Designing a nanobody against an XRE family transcriptional regulator

This site on an XRE family transcriptional regulator from Bacillota mixes acidic, basic and hydrophobic side chains across two helical stretches and a connecting loop. A binder has to cover nonpolar surface without stranding the charges beside it.

Target sequence: MKKSLSEARVEMGYTQDEMSKLLKIGISTYNQYETGARNVPAEIVDEISRILKIEKSEFFLPTKFTISKLKAS

Starting nanobody: QVQLQESGGGLVQAGGSLRLSCAKSGRSSSIIRMGWFRQAPGKEREFVAAINLQLDTTNYADSVKGRFTILRDKGMNTAYLQMNSLEPEDTAVYYCAAGRFTPTYTTPKVFWGQGTQVTVSS

Backbone model:
Amino acid sequence: MKKSLSEARVEMGYTQDEMSKLLKIGISTYNQYETGARNVPAEIVDEISRILKIEKSEFFLPTKFTISKLKAS
Amino acid sequence: QVQLQESGGGLVQAGGSLRLSCAKSGRSSSIIRMGWFRQAPGKEREFVAAINLQLDTTNYADSVKGRFTILRDKGMNTAYLQMNSLEPEDTAVYYCAAGRFTPTYTTPKVFWGQGTQVTVSS
């Protein structure tokens, strides 16, 4: 029911490169948004919602599971 | 209702060139990209080339990079595929596509042309 950012993008027919151009950000930054490796700023979430014509409530941003276990290694 | 009309297919010798055209009639706000897929006998339809009508970004299948060029007119109604250095393995029915798609993803809402045969003889 809720779509990932990647699924929403693909259904609207954009490549990652095209999203980066529309958002005026680097392609690697955009990729990190889709993988969850980088937090998405609120203004970028607003722009994504506008570009993909989807309500913010209708998609989710993947998050890297980052429990503090890595600090103990 | 959106309709796509392809032209420019035919028989050509290996090493030769052809230029395909795809004219779109009708309007749909869902059309952001035009491009071509192809299907050889006994194979699945595969992506060839596409152009985003707003950004002019292009994508090509690896097998055609450097040999094929996709172009469009300013009116967002016609796309062209210039095919140079044709090889026998380029033989296929070429289908124009318009809508929202990527090299690896198509939806049922993509509009398709009827196809034009390209045959490359050795």

The binding effects and structures described here come from computation, not measurement. Numbering runs sequentially along each chain, with no antibody scheme. Substitutions are always in the binder, and each design is built on and compared with the baseline, the best design so far.

If the binder undergoes T57I, R100K and F101P, its complex is predicted to form far less readily. In the baseline, T57 hydrogen-bonds to target E18, R100 hydrogen-bonds to the backbone of target M12, and F101 grazes target G13. Isoleucine lacks the hydroxyl and proline constrains CDR3, but no reliable pose emerges to show what matters.

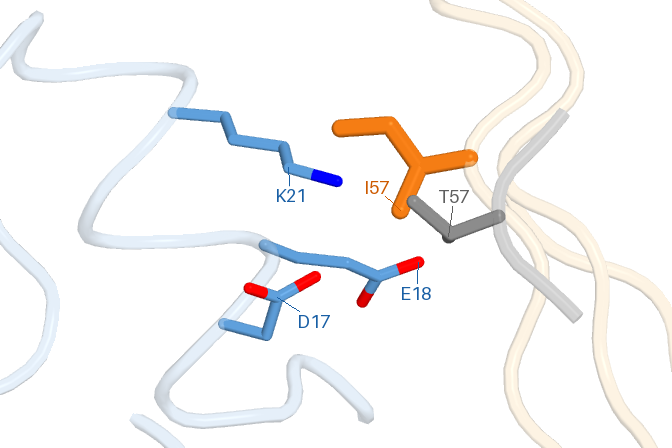
T57I near target D17, E18 and K21, with the old side chain gray, the new one orange and target residues blue. Dashes in these pictures mark polar contacts in a single prediction; the text follows the consensus of the predictions, so the two can differ.

Q54E, Y105N and P108K together are predicted to be strongly unfavorable for binding. Y105 rests against target V10, Q54 brushes target Y14, and P108 has no lasting contact. The variant cannot be placed with confidence; losing the ring over valine is one possible cause.

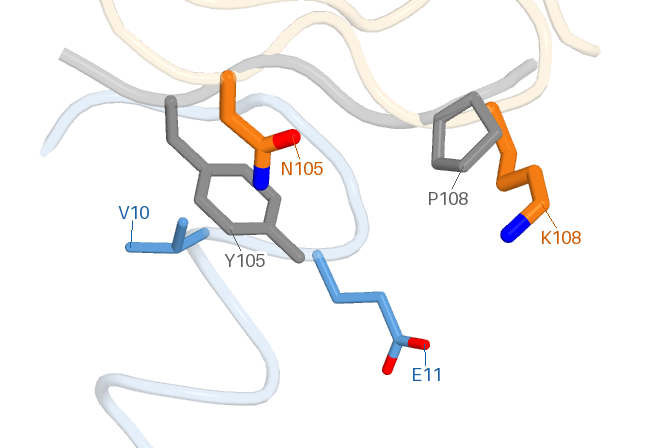
Y105N and P108K, with target V10 and E11.

Flag on I32M, L55R and T102F: a large predicted affinity loss. Binder I32 lies against target Y14, L55 against target E18 and L22, and T102 against target G13 and T15. Longer or bulkier side chains may crowd these contacts, though the new pose is uncertain.

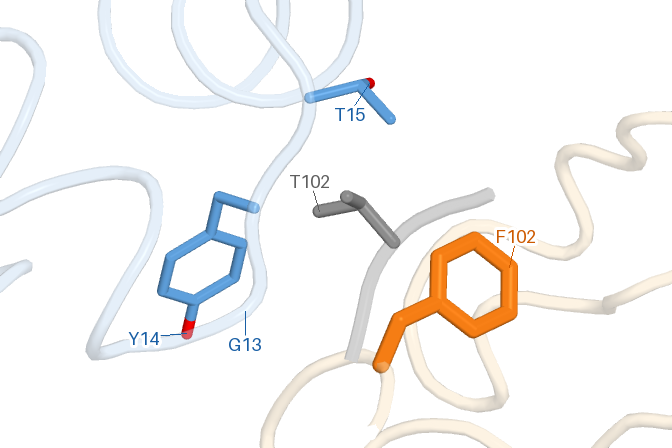
T102F laid onto the baseline pose, with target G13, Y14 and T15.

For this binder, R33K, Y105H and V110T are predicted to help binding, and all three enter the baseline. Like arginine, K33 forms a salt bridge with target E18 and hydrogen-bonds to the target G13 backbone. H105 keeps a ring against target V10, and position 110 still has no steady contact. Binder L55 now also reaches target K21, while T57 loses its contacts with E18 and R100 its hydrogen bond to target M12. Those two hydrogen bonds therefore seem dispensable, but the contacts neither explain the gain nor credit one substitution.

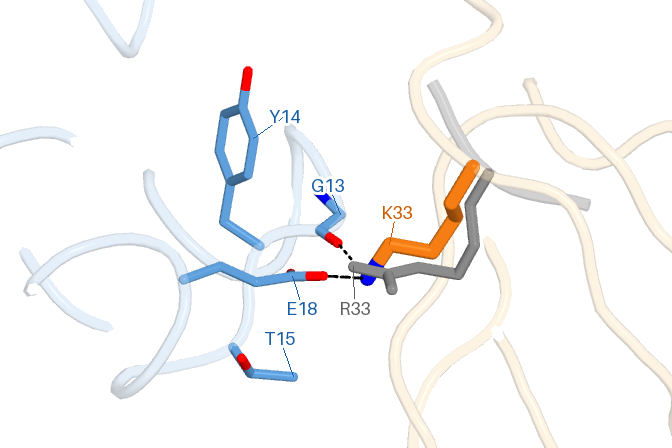
R33K, with target G13, Y14, T15 and E18.

With K33R, L55M and F101N, the complex is expected to form much less readily, and no dependable pose is found. Arginine made the same contacts as K33 in the starting design, so suspicion leans toward L55M, over target E18, K21 and L22, or F101N, beside target G13.

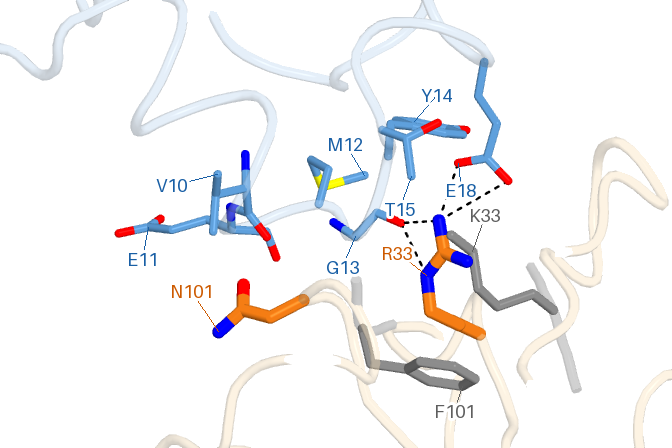
K33R and F101N, with target residues V10 through T15 and E18.

The combination of K33L, L55Q and H105F is highly unfavorable for predicted binding and leaves the pose unresolved. Leucine cannot supply K33's salt bridge or side-chain hydrogen bond, a plausible cause. However, glutamine also brings polarity near target L22, and phenylalanine changes the ring on target V10.

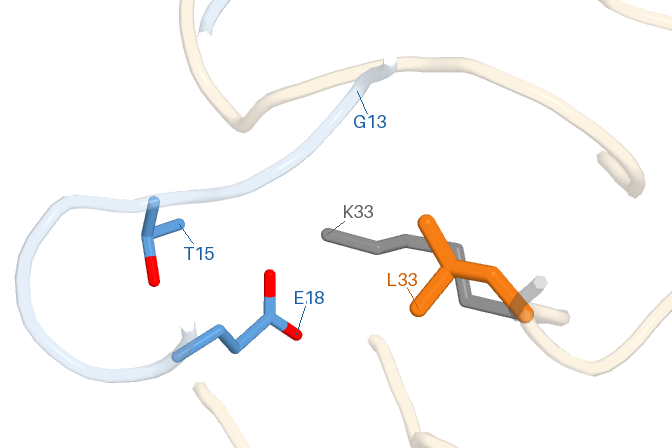
K33L laid onto the baseline pose, with target G13, T15 and E18.

Flag on L55N, F101L and P103D: a steep drop in predicted affinity, without a trustworthy pose. Asparagine is a poorer match than L55 for the nonpolar parts of target K21 and L22. F101 and P103 only skim target G13 and T15, so their replacement might act through loop shape.

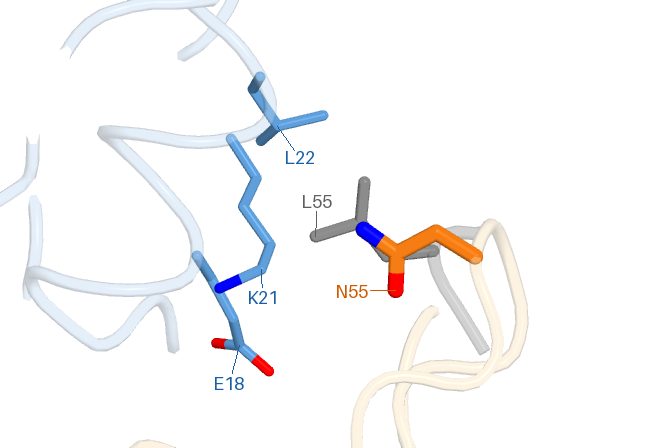
L55N laid onto the baseline pose, with target E18, K21 and L22.

I32V, Q54N and P103K are predicted to hinder binding severely. Valine shortens the side chain covering target G13 and Y14, asparagine shortens a marginal contact with target Y14 and L22, and lysine replaces a rigid CDR3 proline. With no credible pose, these effects cannot be separated.

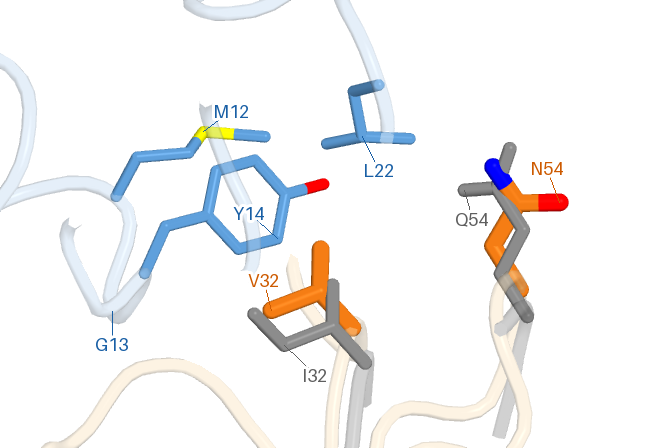
I32V and Q54N, with target M12, G13, Y14 and L22.

If the binder takes R100G and F101G, the modelled complex forms far less readily and has no well-defined arrangement. Glycine removes the side chain that R100 lays against target M12, and two consecutive glycines probably loosen CDR3.

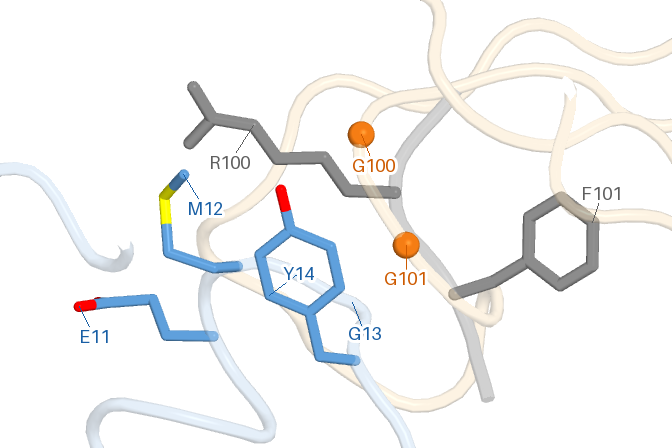
R100G and F101G laid onto the baseline pose, with target E11, M12, G13 and Y14.

K33W with T107I is computed to be very unfavorable for binding, and its placement is unreliable. T107 only grazes target V10 and E11, whereas K33 pairs with target E18. A bulky, uncharged tryptophan cannot keep that salt bridge, making it the likelier cause.

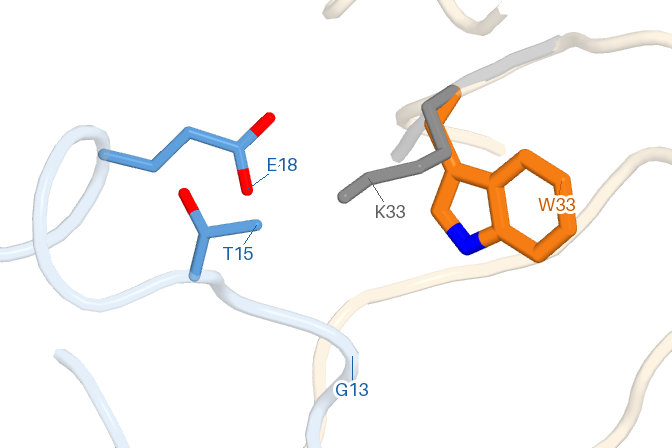
K33W laid onto the baseline pose, with target G13, T15 and E18.

Flag on I32F and T110A: a predicted affinity loss, though a less severe one. F32 still covers target G13 and Y14, position 110 remains without steady contact, and binder T102 gains contact with Y14. Nothing in these contacts accounts for the decline, and neither substitution is kept.

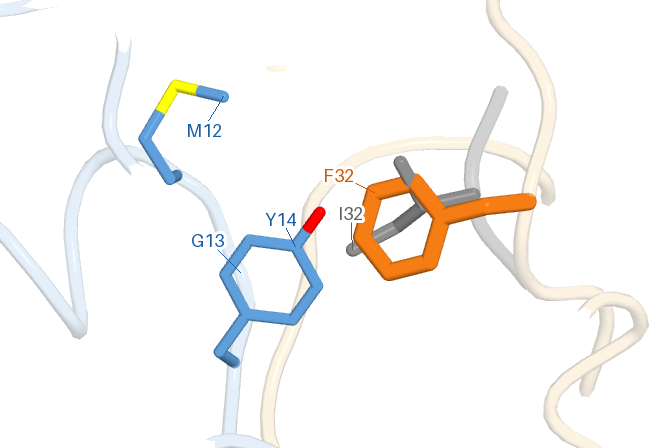
I32F, with target M12, G13 and Y14.

For this binder, I32R and F101L greatly hinder predicted binding, and no convincing pose remains. Arginine brings a charge where isoleucine lay against target G13 and Y14, which may suit that surface poorly. F101L, however, also appeared in an earlier design that fared badly.

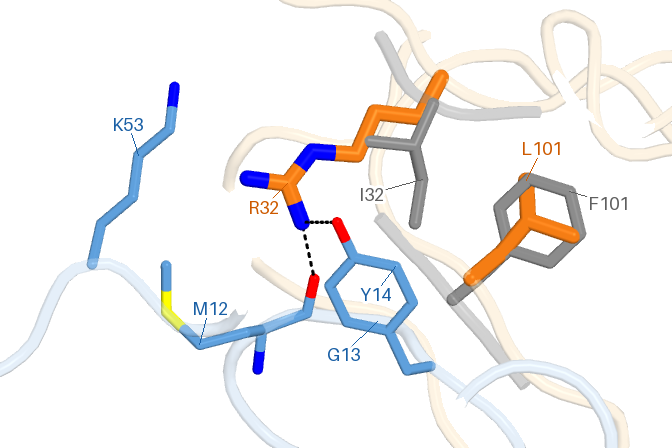
I32R and F101L, with target M12, G13, Y14 and K53.

After N52R and L55P, the complex is predicted to form much less readily. Binder N52 sits against target E18 and hydrogen-bonds to it. Arginine offers a complementary charge but may be too long, while proline gives up L55's reach and could distort CDR2. The pose is too uncertain to decide.

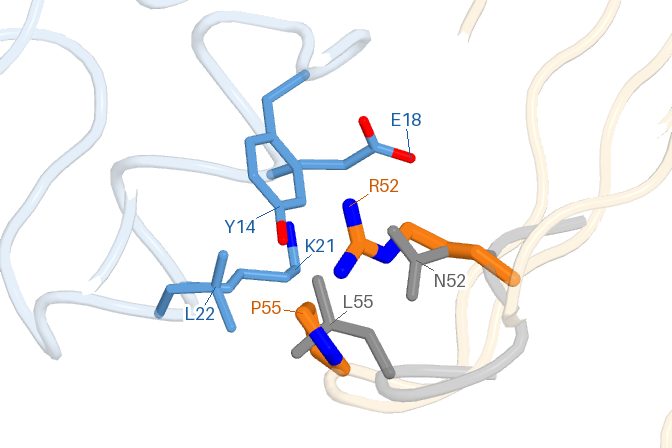
N52R and L55P laid onto the baseline pose, with target Y14, E18, K21 and L22.

L55I, F101H and H105K are strongly unfavorable for modelled binding, with no secure pose. Isoleucine changes the branching against target L22, histidine adds polarity beside target G13, and lysine removes the ring from target V10. Retaining hydrophobicity at position 55 evidently does not protect this combination.

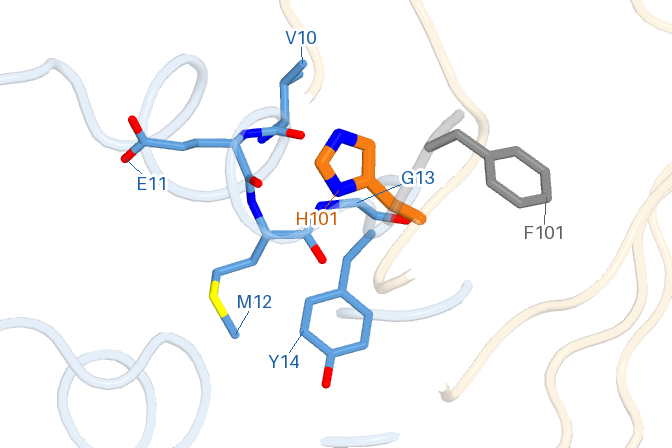
F101H laid onto the baseline pose, with target residues V10 through Y14.

Flag on T57R and R100G: a major loss of predicted affinity, with the pose undetermined. T57 lies against target K21, so arginine may meet charge repulsion there. Glycine again removes the side chain touching target M12, and either could be responsible.

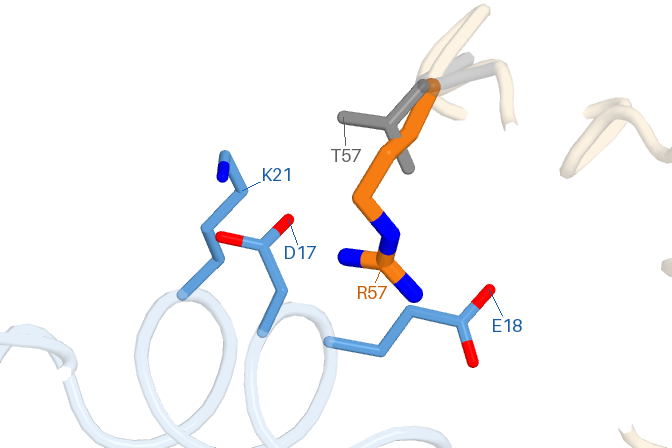
T57R laid onto the baseline pose, with target D17, E18 and K21.

N52H and F101H are expected to hinder binding badly. Histidine puts a larger ring where binder N52 meets target E18, and a more polar one beside target G13. No reliable pose is available, but every design replacing F101 has fared poorly, hinting at a role in shaping CDR3.

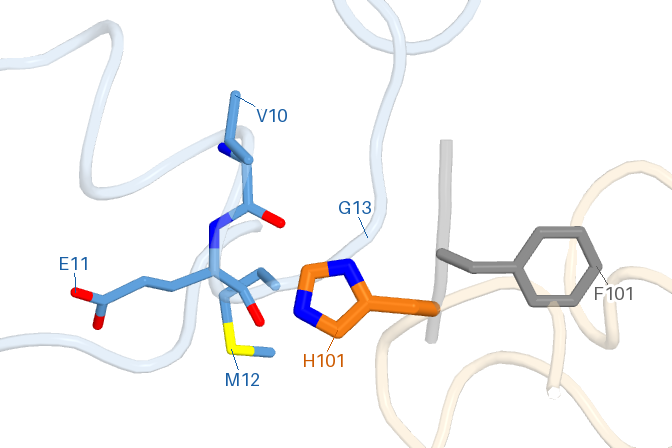
F101H, with target V10, E11, M12 and G13.

If the binder undergoes N52P and T106V, its complex is predicted to form more readily, and both enter the baseline. P52 stays against target E18 but gives up the hydrogen bond. V106, like the threonine before it, has no steady contact, while neighboring T107 now settles against target E11. Compact proline may fit where arginine and histidine might not, or valine may adjust CDR3; neither substitution is tested alone.

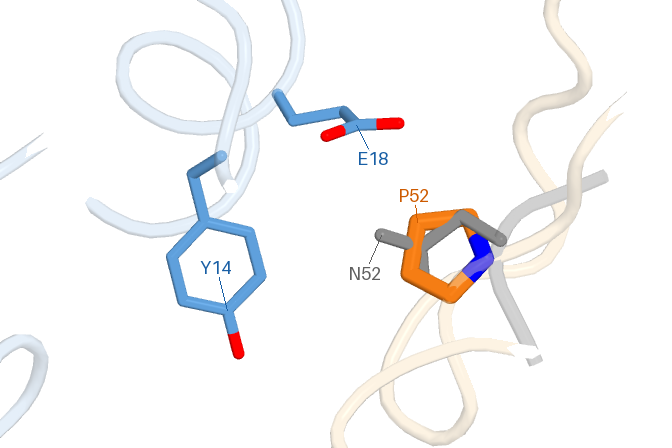
N52P, with target Y14 and E18.

This design is the best overall, carrying R33K, N52P, Y105H, T106V and V110T. Its predicted binding is far better than the starting nanobody's, although the modelled interface is only moderately confident.

Final nanobody: QVQLQESGGGLVQAGGSLRLSCAKSGRSSSIIKMGWFRQAPGKEREFVAAIPLQLDTTNYADSVKGRFTILRDKGMNTAYLQMNSLEPEDTAVYYCAAGRFTPTHVTPKTFWGQGTQVTVSS

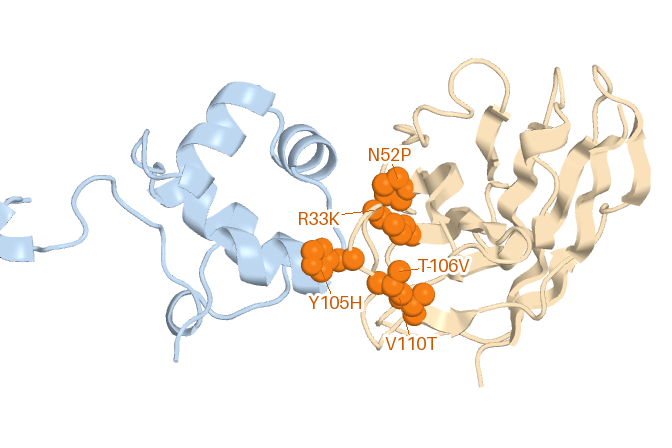
The final complex, with the target pale blue, the binder pale orange and side chains that differ from the start as orange spheres.

The predictions favor a positive side chain at binder position 33, lysine in the best design, that pairs with target E18 and hydrogen-bonds to the target G13 backbone. Around it, they favor aliphatic cover from I32 on target G13 and Y14 and from L55 on target E18, K21 and L22. Compact residues suit position 52 against target E18, 57 against K21, 102 against G13 and T15, and 107 against E11. A ring at 105 covers target V10, and R100 covers target M12 despite the like charge of target K53 nearby. Hydrogen bonds from binder positions 52, 57 and 100 appear optional.

The predictions argue against removing the charge at 33, adding bulk at 52, 57 or 102, putting glycine at 100, or replacing I32, L55 or F101. These cautions all rest on combined substitutions, so each is provisional for any single position.